Mutating a nanobody against a Nocardia DUF4258 protein

The target is a DUF4258 domain-containing protein from Nocardia.

Target sequence: MGRGGDGPPGTKVGPAATDADREALIHELQQAGVKFDPDKLVRIGRNADGKIIFLEQGNPRAGLQHVLSHANDFANKGIPENEIADVVMKAVTQGERVGVSGRDRPIYQIMHNGTLIRVAVTVGSNGFIVGANPVS

Starting nanobody, numbered sequentially rather than by an antibody scheme: QVKLQQSGGGLVQPGGSLRLSCAASESIFSIAVLGWYRQAPGNQRELVATIGTRGRAYYADSVKGRFTISRDNAKNTVYLQMNNLEPGDTAVYYCNLAPRGDDYGTIEYWGQGTQVTVSS

Modelled complex:
Amino acid sequence: MGRGGDGPPGTKVGPAATDADREALIHELQQAGVKFDPDKLVRIGRNADGKIIFLEQGNPRAGLQHVLSHANDFANKGIPENEIADVVMKAVTQGERVGVSGRDRPIYQIMHNGTLIRVAVTVGSNGFIVGANPVS
Amino acid sequence: QVKLQQSGGGLVQPGGSLRLSCAASESIFSIAVLGWYRQAPGNQRELVATIGTRGRAYYADSVKGRFTISRDNAKNTVYLQMNNLEPGDTAVYYCNLAPRGDDYGTIEYWGQGTQVTVSS
């Protein structure tokens, strides 16, 4: 039996696993005064430092829409479009930091479907996922 | 540049009601998250309510069940209906407009504030 999320709702490291976890993280983000659109929220989670990280549907320059501009790159790594949001959230919340892409985009390593995958992810100071791309 | 015009505050007795309004001068209202905040003397500004672009609302625990946030995109106006007011609701109320454009969610606009006073 899996015991991920043994702590109170909203304290678990990783992507929110239940509706209760998701709502607790949303409540915490609202109480902190972070501006986000709950109607456009795609994913939310907590990283190892305890910071809430979230992905909005976004626009061409930031968020999921921007991440999907790299959909072919993700597909070449065996990640279909409908899994990209989950892969990015797992990387930034549970991945091992293994480097930096370009000047300042952290690279995270995760196991996805039995394969090690590296994803570079930019997160804004407010927890907003700006962009992500797979790397070698 | 977005300008926010607030109205609707005032003095009210406990148990009374007020409706705050905040009208935006620009059409970017429809892509914005709206909110109401308040600040009592000696306190930090605190969140009262927010409403997403499609109407999903959030309320601080202290006002839940008594206050209702709503938006009218045709009038570029956000409202706060405040019912069953208590002396602890006395504060300056500020509306906030945070457009979800290309700014990564960091740009926001504030109204000038409206005093709400609930007499004891």
């Amino acid at each position: 039996m899996g015991r991920g999320g043994d702590g109170p709702p909203g304290t678990k490291v990783g992507p929110a696993a239940t509706d209760a976890d998701r709502e607790a993280l949303i409540h915490e983000l609202q109480q902190a005064g972070v501006k986000f659109d709950p109607d456009k929220l795609v994913r939310i989670g907590r990283n190892a430092d305890g910071k809430i990280i979230f992905l909005e549907q976004g626009n061409p320059r930031a968020g999921l829409q921007h991440v999907l501009s790299h959909a072919n790159d993700f597909a070449n790594k065996g990640i279909p479009e409908n899994e990209i949001a989950d892969v990015v959230m797992k990387a930034v919340t549970q991945g091992e930091r293994v480097g930096v892409s370009g000047r300042d985009r952290p690279i995270y390593q995760i196991m996805h479907n039995g394969t090690l995958i590296r994803v570079a992810v930019t997160v804004g100071s407010n927890g907003f996922i700006v962009g992500a791309n797979p790397v070698s | 540049q977005v300008k926010l015009q607030q109205s609707g505050g005032g003095l009210v007795q406990p148990g009374g009601s007020l409706r705050l309004s905040c009208a935006a001068s620009e059409s970017i209202f429809s892509i914005a998250v709206l909110g109401w905040y308040r600040q009592a003397p000696g306190n930090q500004r605190e969140l009262v309510a927010t409403i997403g672009t499609r109407g999903r609302a959030y309320y601080a625990d202290s006002v839940k069940g008594r206050f209702t946030i709503s938006r009218d995109n045709a009038k570029n106006t956000v409202y706060l209906q405040m019912n069953n007011l208590e002396p602890g609701d006395t504060a300056v109320y500020y509306c906030n407009l945070a457009p979800r454009g290309d700014d990564y969610g960091t740009i926001e606009y504030w109204g000038q504030g409206t005093q709400v006073t609930v007499s004891s």

Every structure and outcome here is a computed prediction, and none comes from a binding experiment.

1. What does R56S, in the nanobody's CDR2 loop, do to the starting design? Result: the mutant comes out ahead in the prediction. The arginine forms a salt bridge with target E23 and rests against target P38. Serine gives up both, keeps the backbone hydrogen bond to target D39 and adds a side-chain hydrogen bond to the same aspartate. Elsewhere, binder T50 loses its bond to target Q30. A short hydroxyl paired with a nearby carboxylate may be worth more than a salt bridge made by a long, flexible side chain. This mutant becomes the current lead.

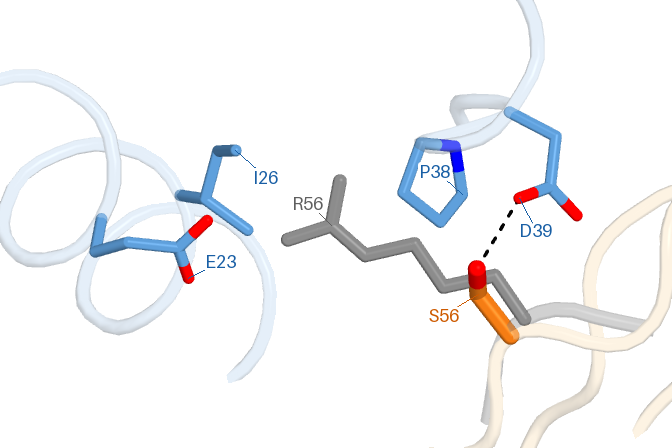
R56S with target E23, I26, P38 and D39; in the close-ups the old side chain is gray, the new one orange and the target's residues blue. Dashes in these pictures mark polar contacts in a single prediction; the text counts only contacts that most of the models share.

2. How does G55L, one step back along CDR2, compare? Result: it is less likely to bind than the current lead, by the model. Leucine keeps glycine's backbone hydrogen bond to target D39, but its side chain finds no partner. Farther off, binder D102 gains a salt bridge with target R61, and binder Y104 settles against target F128. These contacts do not explain the decline, though the loop may prefer glycine's backbone freedom. G55 stays.

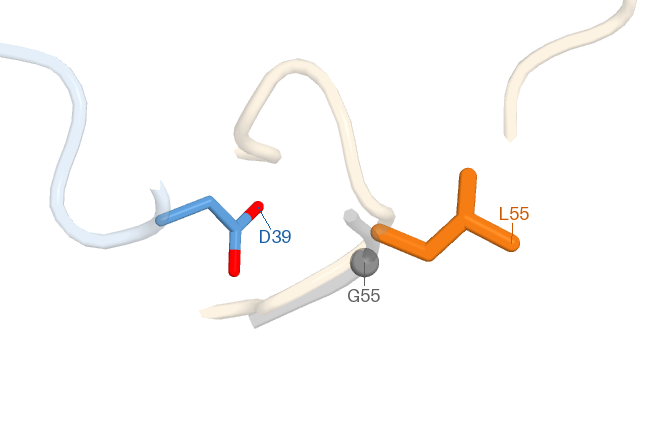
G55L beside target D39.

3. What happens when G55N is combined with Y58D, also in CDR2? Result: the predicted effect is strongly negative. In the current lead, G55 bonds through its backbone to target D39, and the Y58 ring lies against H27 and Q30 on a target helix. The mutant cannot be placed reliably on the target, so its contacts are unknown. Losing the broad ring or the flexible glycine could be responsible, and neither mutation is kept.

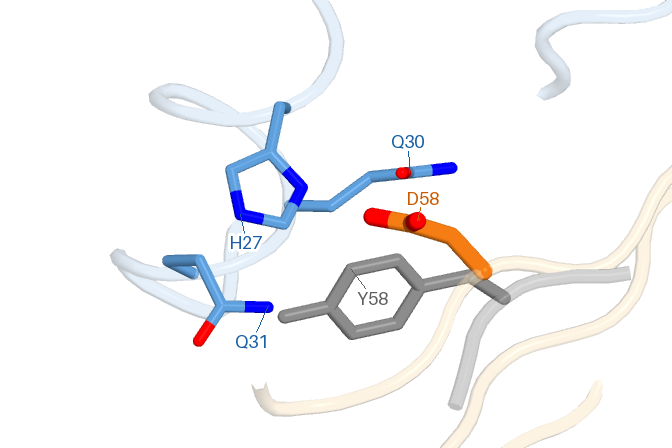
Y58D with target H27, Q30 and Q31.

4. What about R54Q in CDR2 together with G101T in CDR3? Result: by the model, this pair is more likely to bind. Glutamine keeps arginine's backbone hydrogen bond and packing with target D39, while the close approach of like charges with target K40 disappears. Threonine loses glycine's backbone hydrogen bond to target N59 and only grazes that residue. The two mutations arrive together, so neither can claim the gain. Both join R56S in the current lead.

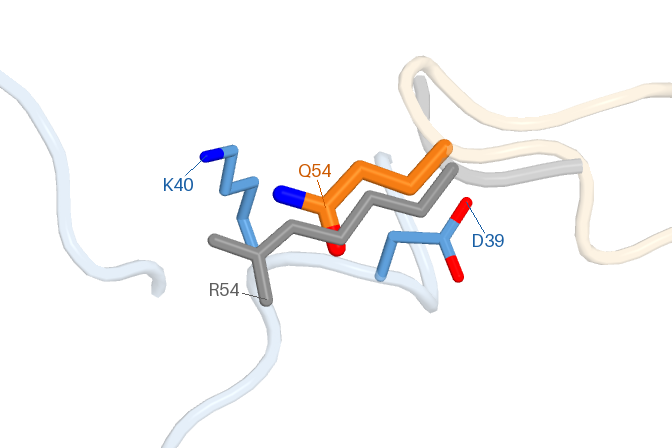
R54Q with target D39 and K40.

5. How does the design respond to S56G with E108D in CDR3? Result: it falls far behind in the prediction. S56 hydrogen-bonds to target D39 and E108 forms a salt bridge with target K35, but the mutant has no dependable docking position to compare. Glycine removes the hydroxyl, and aspartate holds the same charge on a shorter arm that may not reach the lysine as well. The current lead stands.

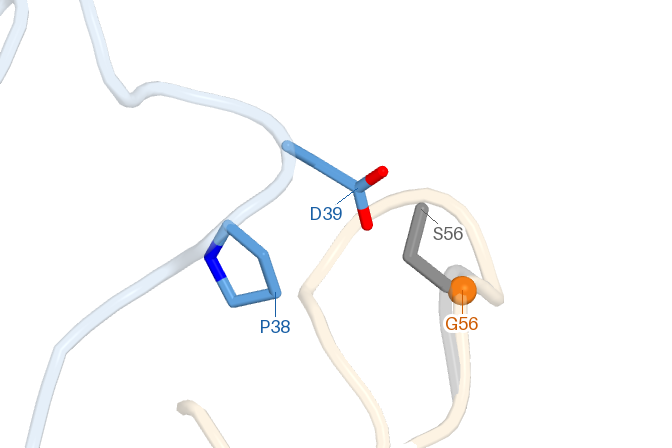
S56G laid onto the earlier design's pose, with target P38 and D39.

6. What do two new charges in CDR2, G55K and Y58E, bring? Result: the mutant is much less likely to bind, by the model, and is dropped. Its placement is too uncertain to show what becomes of the backbone bond to target D39 or the packing on target H27 and Q30. As in mutant 3, the glycine gains a side chain while the ring gives way to an acid, and the two costs cannot be separated.

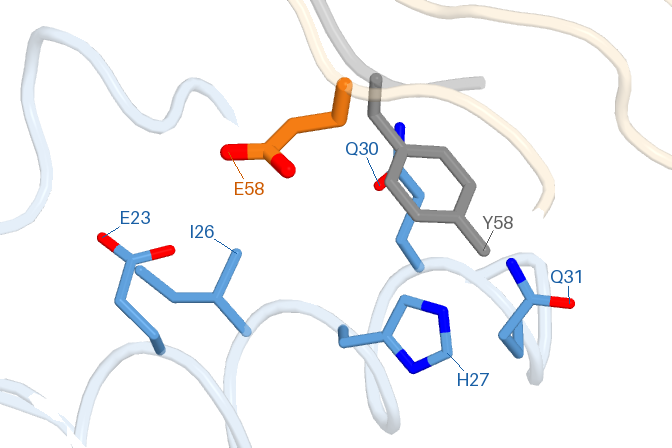
Y58E with target E23, I26, H27, Q30 and Q31.

7. Where do T101I and Y104L, both in CDR3, leave the design? Result: far behind the current lead in the prediction. T101 brushes target N59, whereas isoleucine holds no lasting contact. Y104 lightly touches target N126 and F128, and leucine skims those two plus G124 and V130. Hydrophobic side chains generally pay off when buried, and neither seems to be, but such faint contacts hardly account for so large a drop. Neither is carried forward.

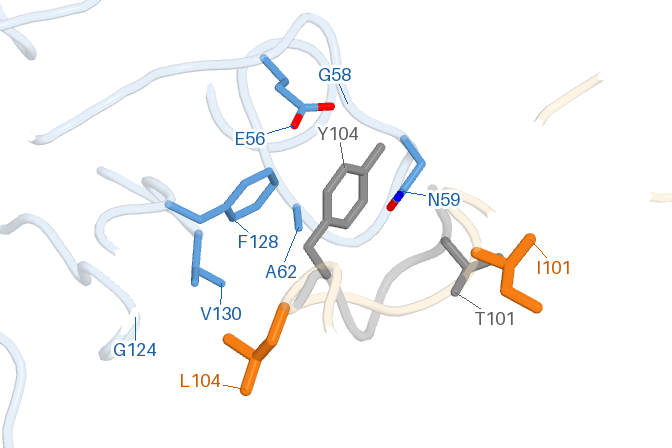
Y104L and T101I with target residues including N59, G124, F128 and V130.

8. What follows from T53I in CDR2 plus Y104H? Result: a large negative predicted effect. T53 sits against target D37 and hydrogen-bonds to it through both backbone and side chain, while Y104 only grazes target N126 and F128. No trustworthy complex emerges for the mutant. Isoleucine is branched like threonine but has no hydroxyl to offer the aspartate, a plausible cost, though the histidine may contribute too. The current lead is unchanged.

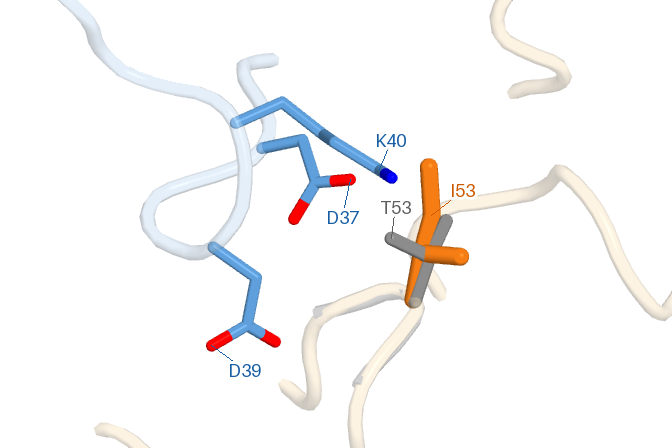
T53I laid onto the earlier design's pose, with target D37, D39 and K40.

9. How do S56I and Y104Q fare together? Result: the model makes this mutant far less likely to bind, and it is set aside. With no settled position on the target, only the old contacts offer clues. Isoleucine cannot reproduce serine's side-chain hydrogen bond to target D39, and glutamine removes the ring that lightly meets target N126 and F128. Either loss could matter.

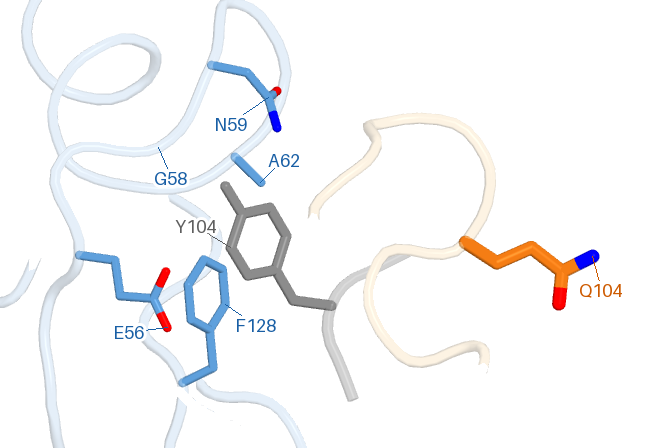
Y104Q laid onto the earlier design's pose, with target E56, G58, N59, A62 and F128.

10. What does T53D do on its own? Result: it comes out far behind in the prediction, so T53 stays. Threonine's hydroxyl can donate a hydrogen bond to target D37, whereas aspartate would bring a negative charge next to both D37 and D39. The mutant cannot be docked with confidence, so repulsion is an inference. Still, this single mutation shows that the prediction is very sensitive to position 53.

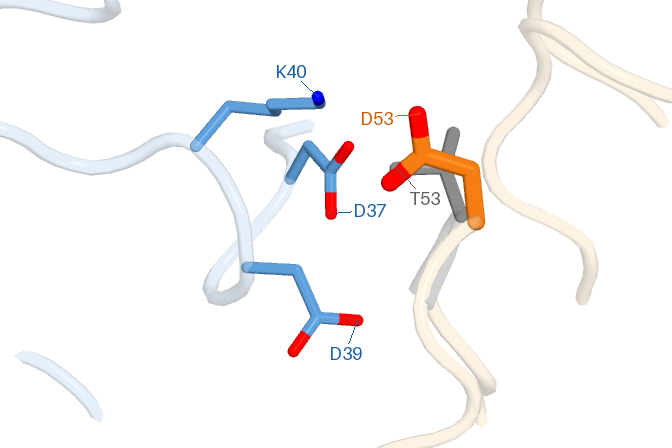
T53D laid onto the earlier design's pose, with target D37, D39 and K40.

11. What is the effect of Y58T with Y104F? Result: the predicted effect is heavily negative. Threonine still meets target Q30 but no longer reaches H27. Phenylalanine makes fuller contact than Y104 does, nestling among target E56, G58, N59, A62 and F128, while binder R100 loses its hydrogen bond to the backbone of target K35. Extra packing in one place apparently fails to offset the losses elsewhere, and both tyrosines remain.

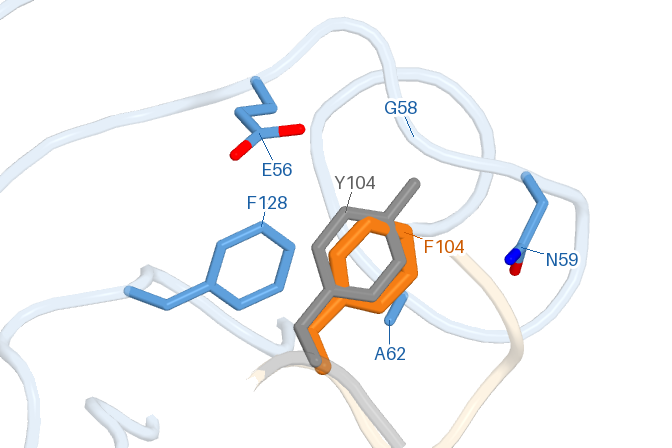
Y104F with target E56, G58, N59, A62 and F128.

12. How does CDR3 take D102E and G105W? Result: the mutant is much less likely to bind, by the model. Glutamate preserves aspartate's packing and salt bridge with target R61. Tryptophan leans on target F128, where glycine only brushes N126. Across the interface, binder T50 gains a hydrogen bond to target Q30, and binder Y58 leaves target H27 for I26 and P38. The bulky tryptophan may be nudging the whole nanobody, though the contacts give no clear cause. The pair is discarded.

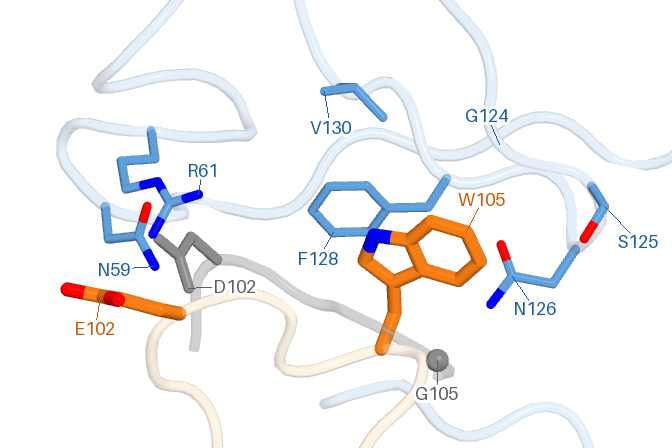
G105W and D102E with target residues including R61, N126 and F128.

13. What if S56R restores the original arginine while R100P changes CDR3? Result: the prediction puts this mutant far behind, with no reliable bound arrangement. In the current lead, R100 hydrogen-bonds to the backbone of target K35, lies against F36 and D37, and forms a salt bridge with target E56. Proline cannot supply those polar contacts and also constrains the loop. Since S56R undoes an earlier gain, both mutations may contribute, and neither is kept.

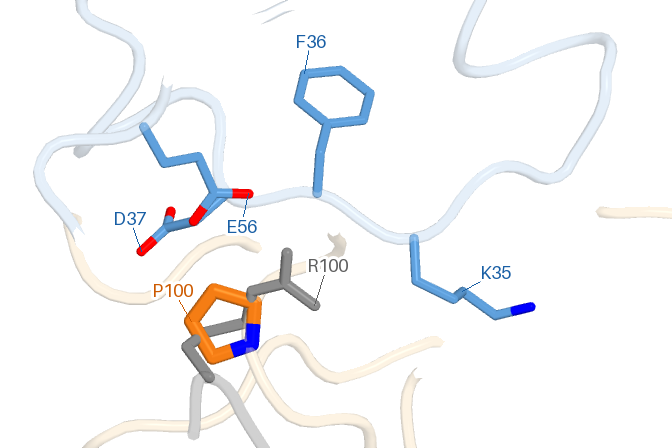
R100P laid onto the earlier design's pose, with target K35, F36, D37 and E56.

14. What comes of pairing S56G with Y58R? Result: the predicted effect is sharply negative, and the current lead holds. The mutations remove the hydroxyl that bonds to target D39 and the ring that covers target H27 and Q30. Flexible, charged arginine may be a poor substitute for that ring, but the modelled complex is too uncertain to reveal any new contacts.

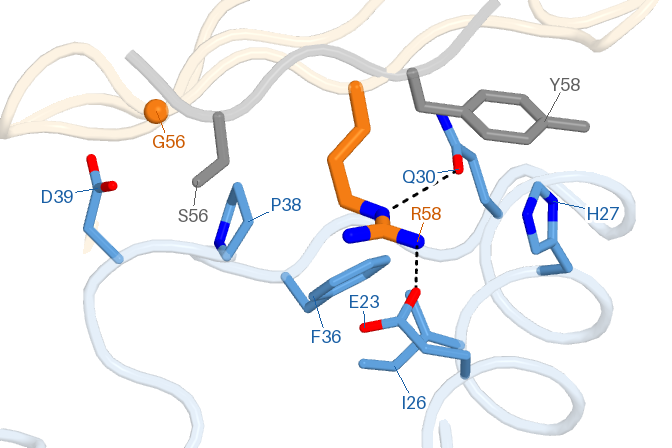
Y58R and S56G with target residues including H27, Q30, P38 and D39.

15. What does G105N change by itself? Result: it comes out about level in the prediction. Glycine just touches target N126, whereas asparagine makes a backbone hydrogen bond to it and rests on target F128. The added contacts bring no clear benefit, perhaps because a polar side chain must shed water to sit there. The current lead keeps G105.

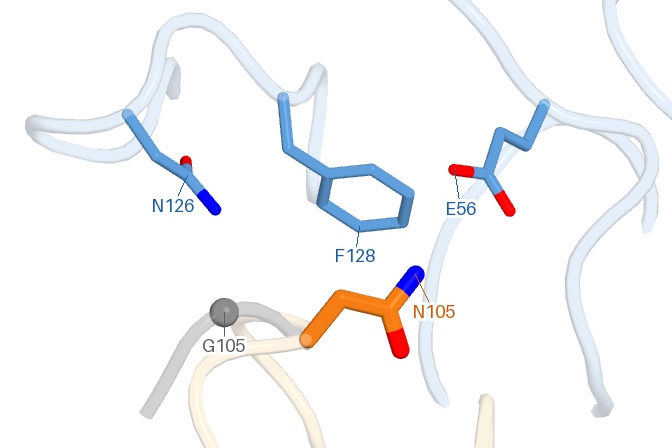
G105N with target E56, N126 and F128.

16. How does Q54R, a return to the starting residue, combine with Y104F? Result: by the model, the mutant is less likely to bind. Arginine makes the same backbone bond and packing with target D39 as glutamine. Phenylalanine trades tyrosine's light touch on target N126 and F128 for packing against V130. These contacts do not explain the setback, and neither mutation goes forward.

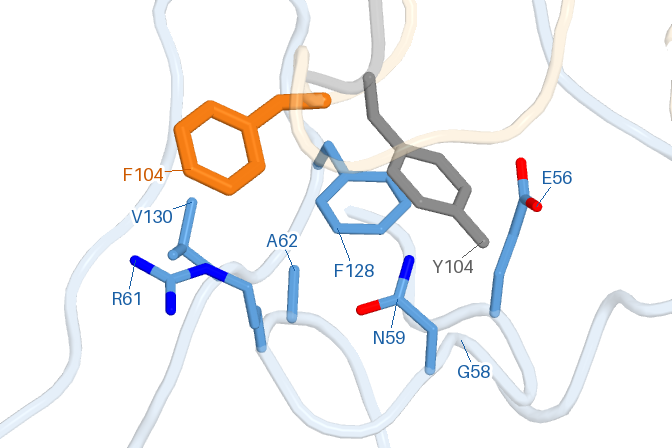
Y104F with target residues including A62, F128 and V130.

17. What do Q54K and T101N do together? Result: the predicted effect is positive, and this mutant becomes the current lead. Lysine keeps glutamine's contacts with target D39, so a positive charge at 54 appears acceptable. Where threonine grazes target N59, asparagine makes a backbone hydrogen bond to target R61. Binder D102 also gains a backbone bond to N59, and binder D103 comes to rest on R61. A better-seated CDR3 is a reasonable reading, although neither mutation is tested alone.

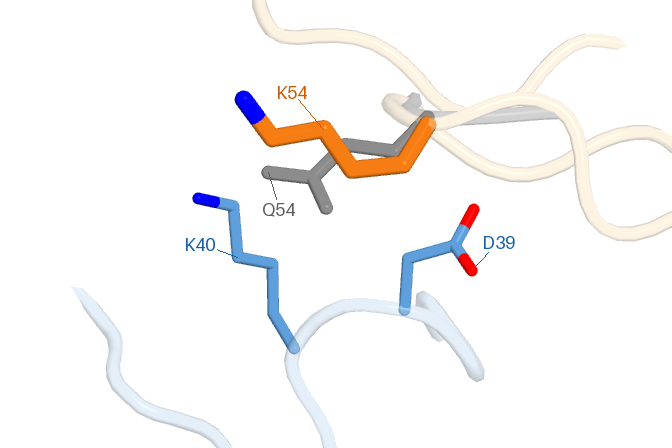
Q54K with target D39 and K40.

18. What happens with Y58F and D102Q? Result: the mutant lands far behind in the prediction and is not kept. Phenylalanine lies against target H27 and Q30 just as tyrosine does. Glutamine loses D102's backbone bond to target N59 and finds no stable partner, while binder D103 leaves target R61 and binder Y104 picks up target A62. The visible losses are in CDR3, but a role for the missing tyrosine hydroxyl cannot be excluded.

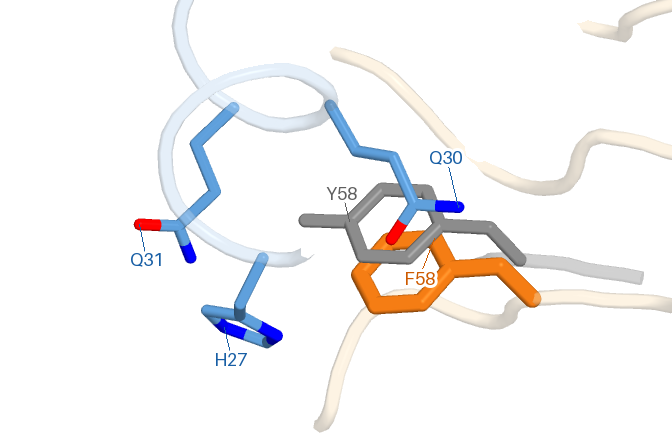
Y58F with target H27, Q30 and Q31.

The best design overall is mutant 17, which differs from the start by R54K, R56S and G101N. It comes out far ahead of the starting nanobody in the prediction, and its interface is modelled with confidence.

Final sequence: QVKLQQSGGGLVQPGGSLRLSCAASESIFSIAVLGWYRQAPGNQRELVATIGTKGSAYYADSVKGRFTISRDNAKNTVYLQMNNLEPGDTAVYYCNLAPRNDDYGTIEYWGQGTQVTVSS

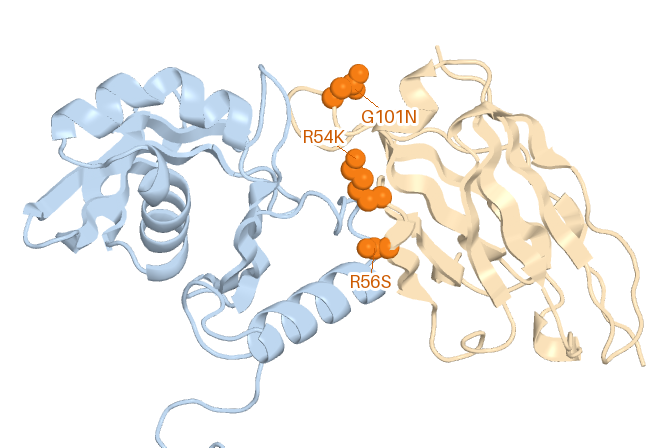
The whole final complex, with the target pale blue, the binder pale orange and the side chains that differ from the start as orange spheres.

So what does this target want from a binder? Around target D37 and D39, the predictions favor small hydroxyl side chains at binder positions 53 and 56, with glycine at 55, and single mutations support each choice. Position 54 keeps its backbone bond to D39 as arginine, glutamine or lysine. Against target H27 and Q30, the favored residue is tyrosine at 58, although every replacement comes paired with another mutation.

Outside CDR2, the favored design holds target K35 with framework Y37 and with A98, R100 and E108 of CDR3. Opposite charges pair binder E108 with K35, R100 with target E56, and D103 with target R61. Binder N101 and D102 add backbone bonds to target R61 and N59, and Y104 rests on target V130.

The predictions argue against an acid at 53, leucine at 55 and arginine at 56. With less certainty, since the evidence comes from paired mutations, they also discourage replacing Y58, R100, D102, Y104 or E108. Added hydrophobic bulk never comes out ahead among these mutants, and the model instead favors well-placed polar groups along the target's loops.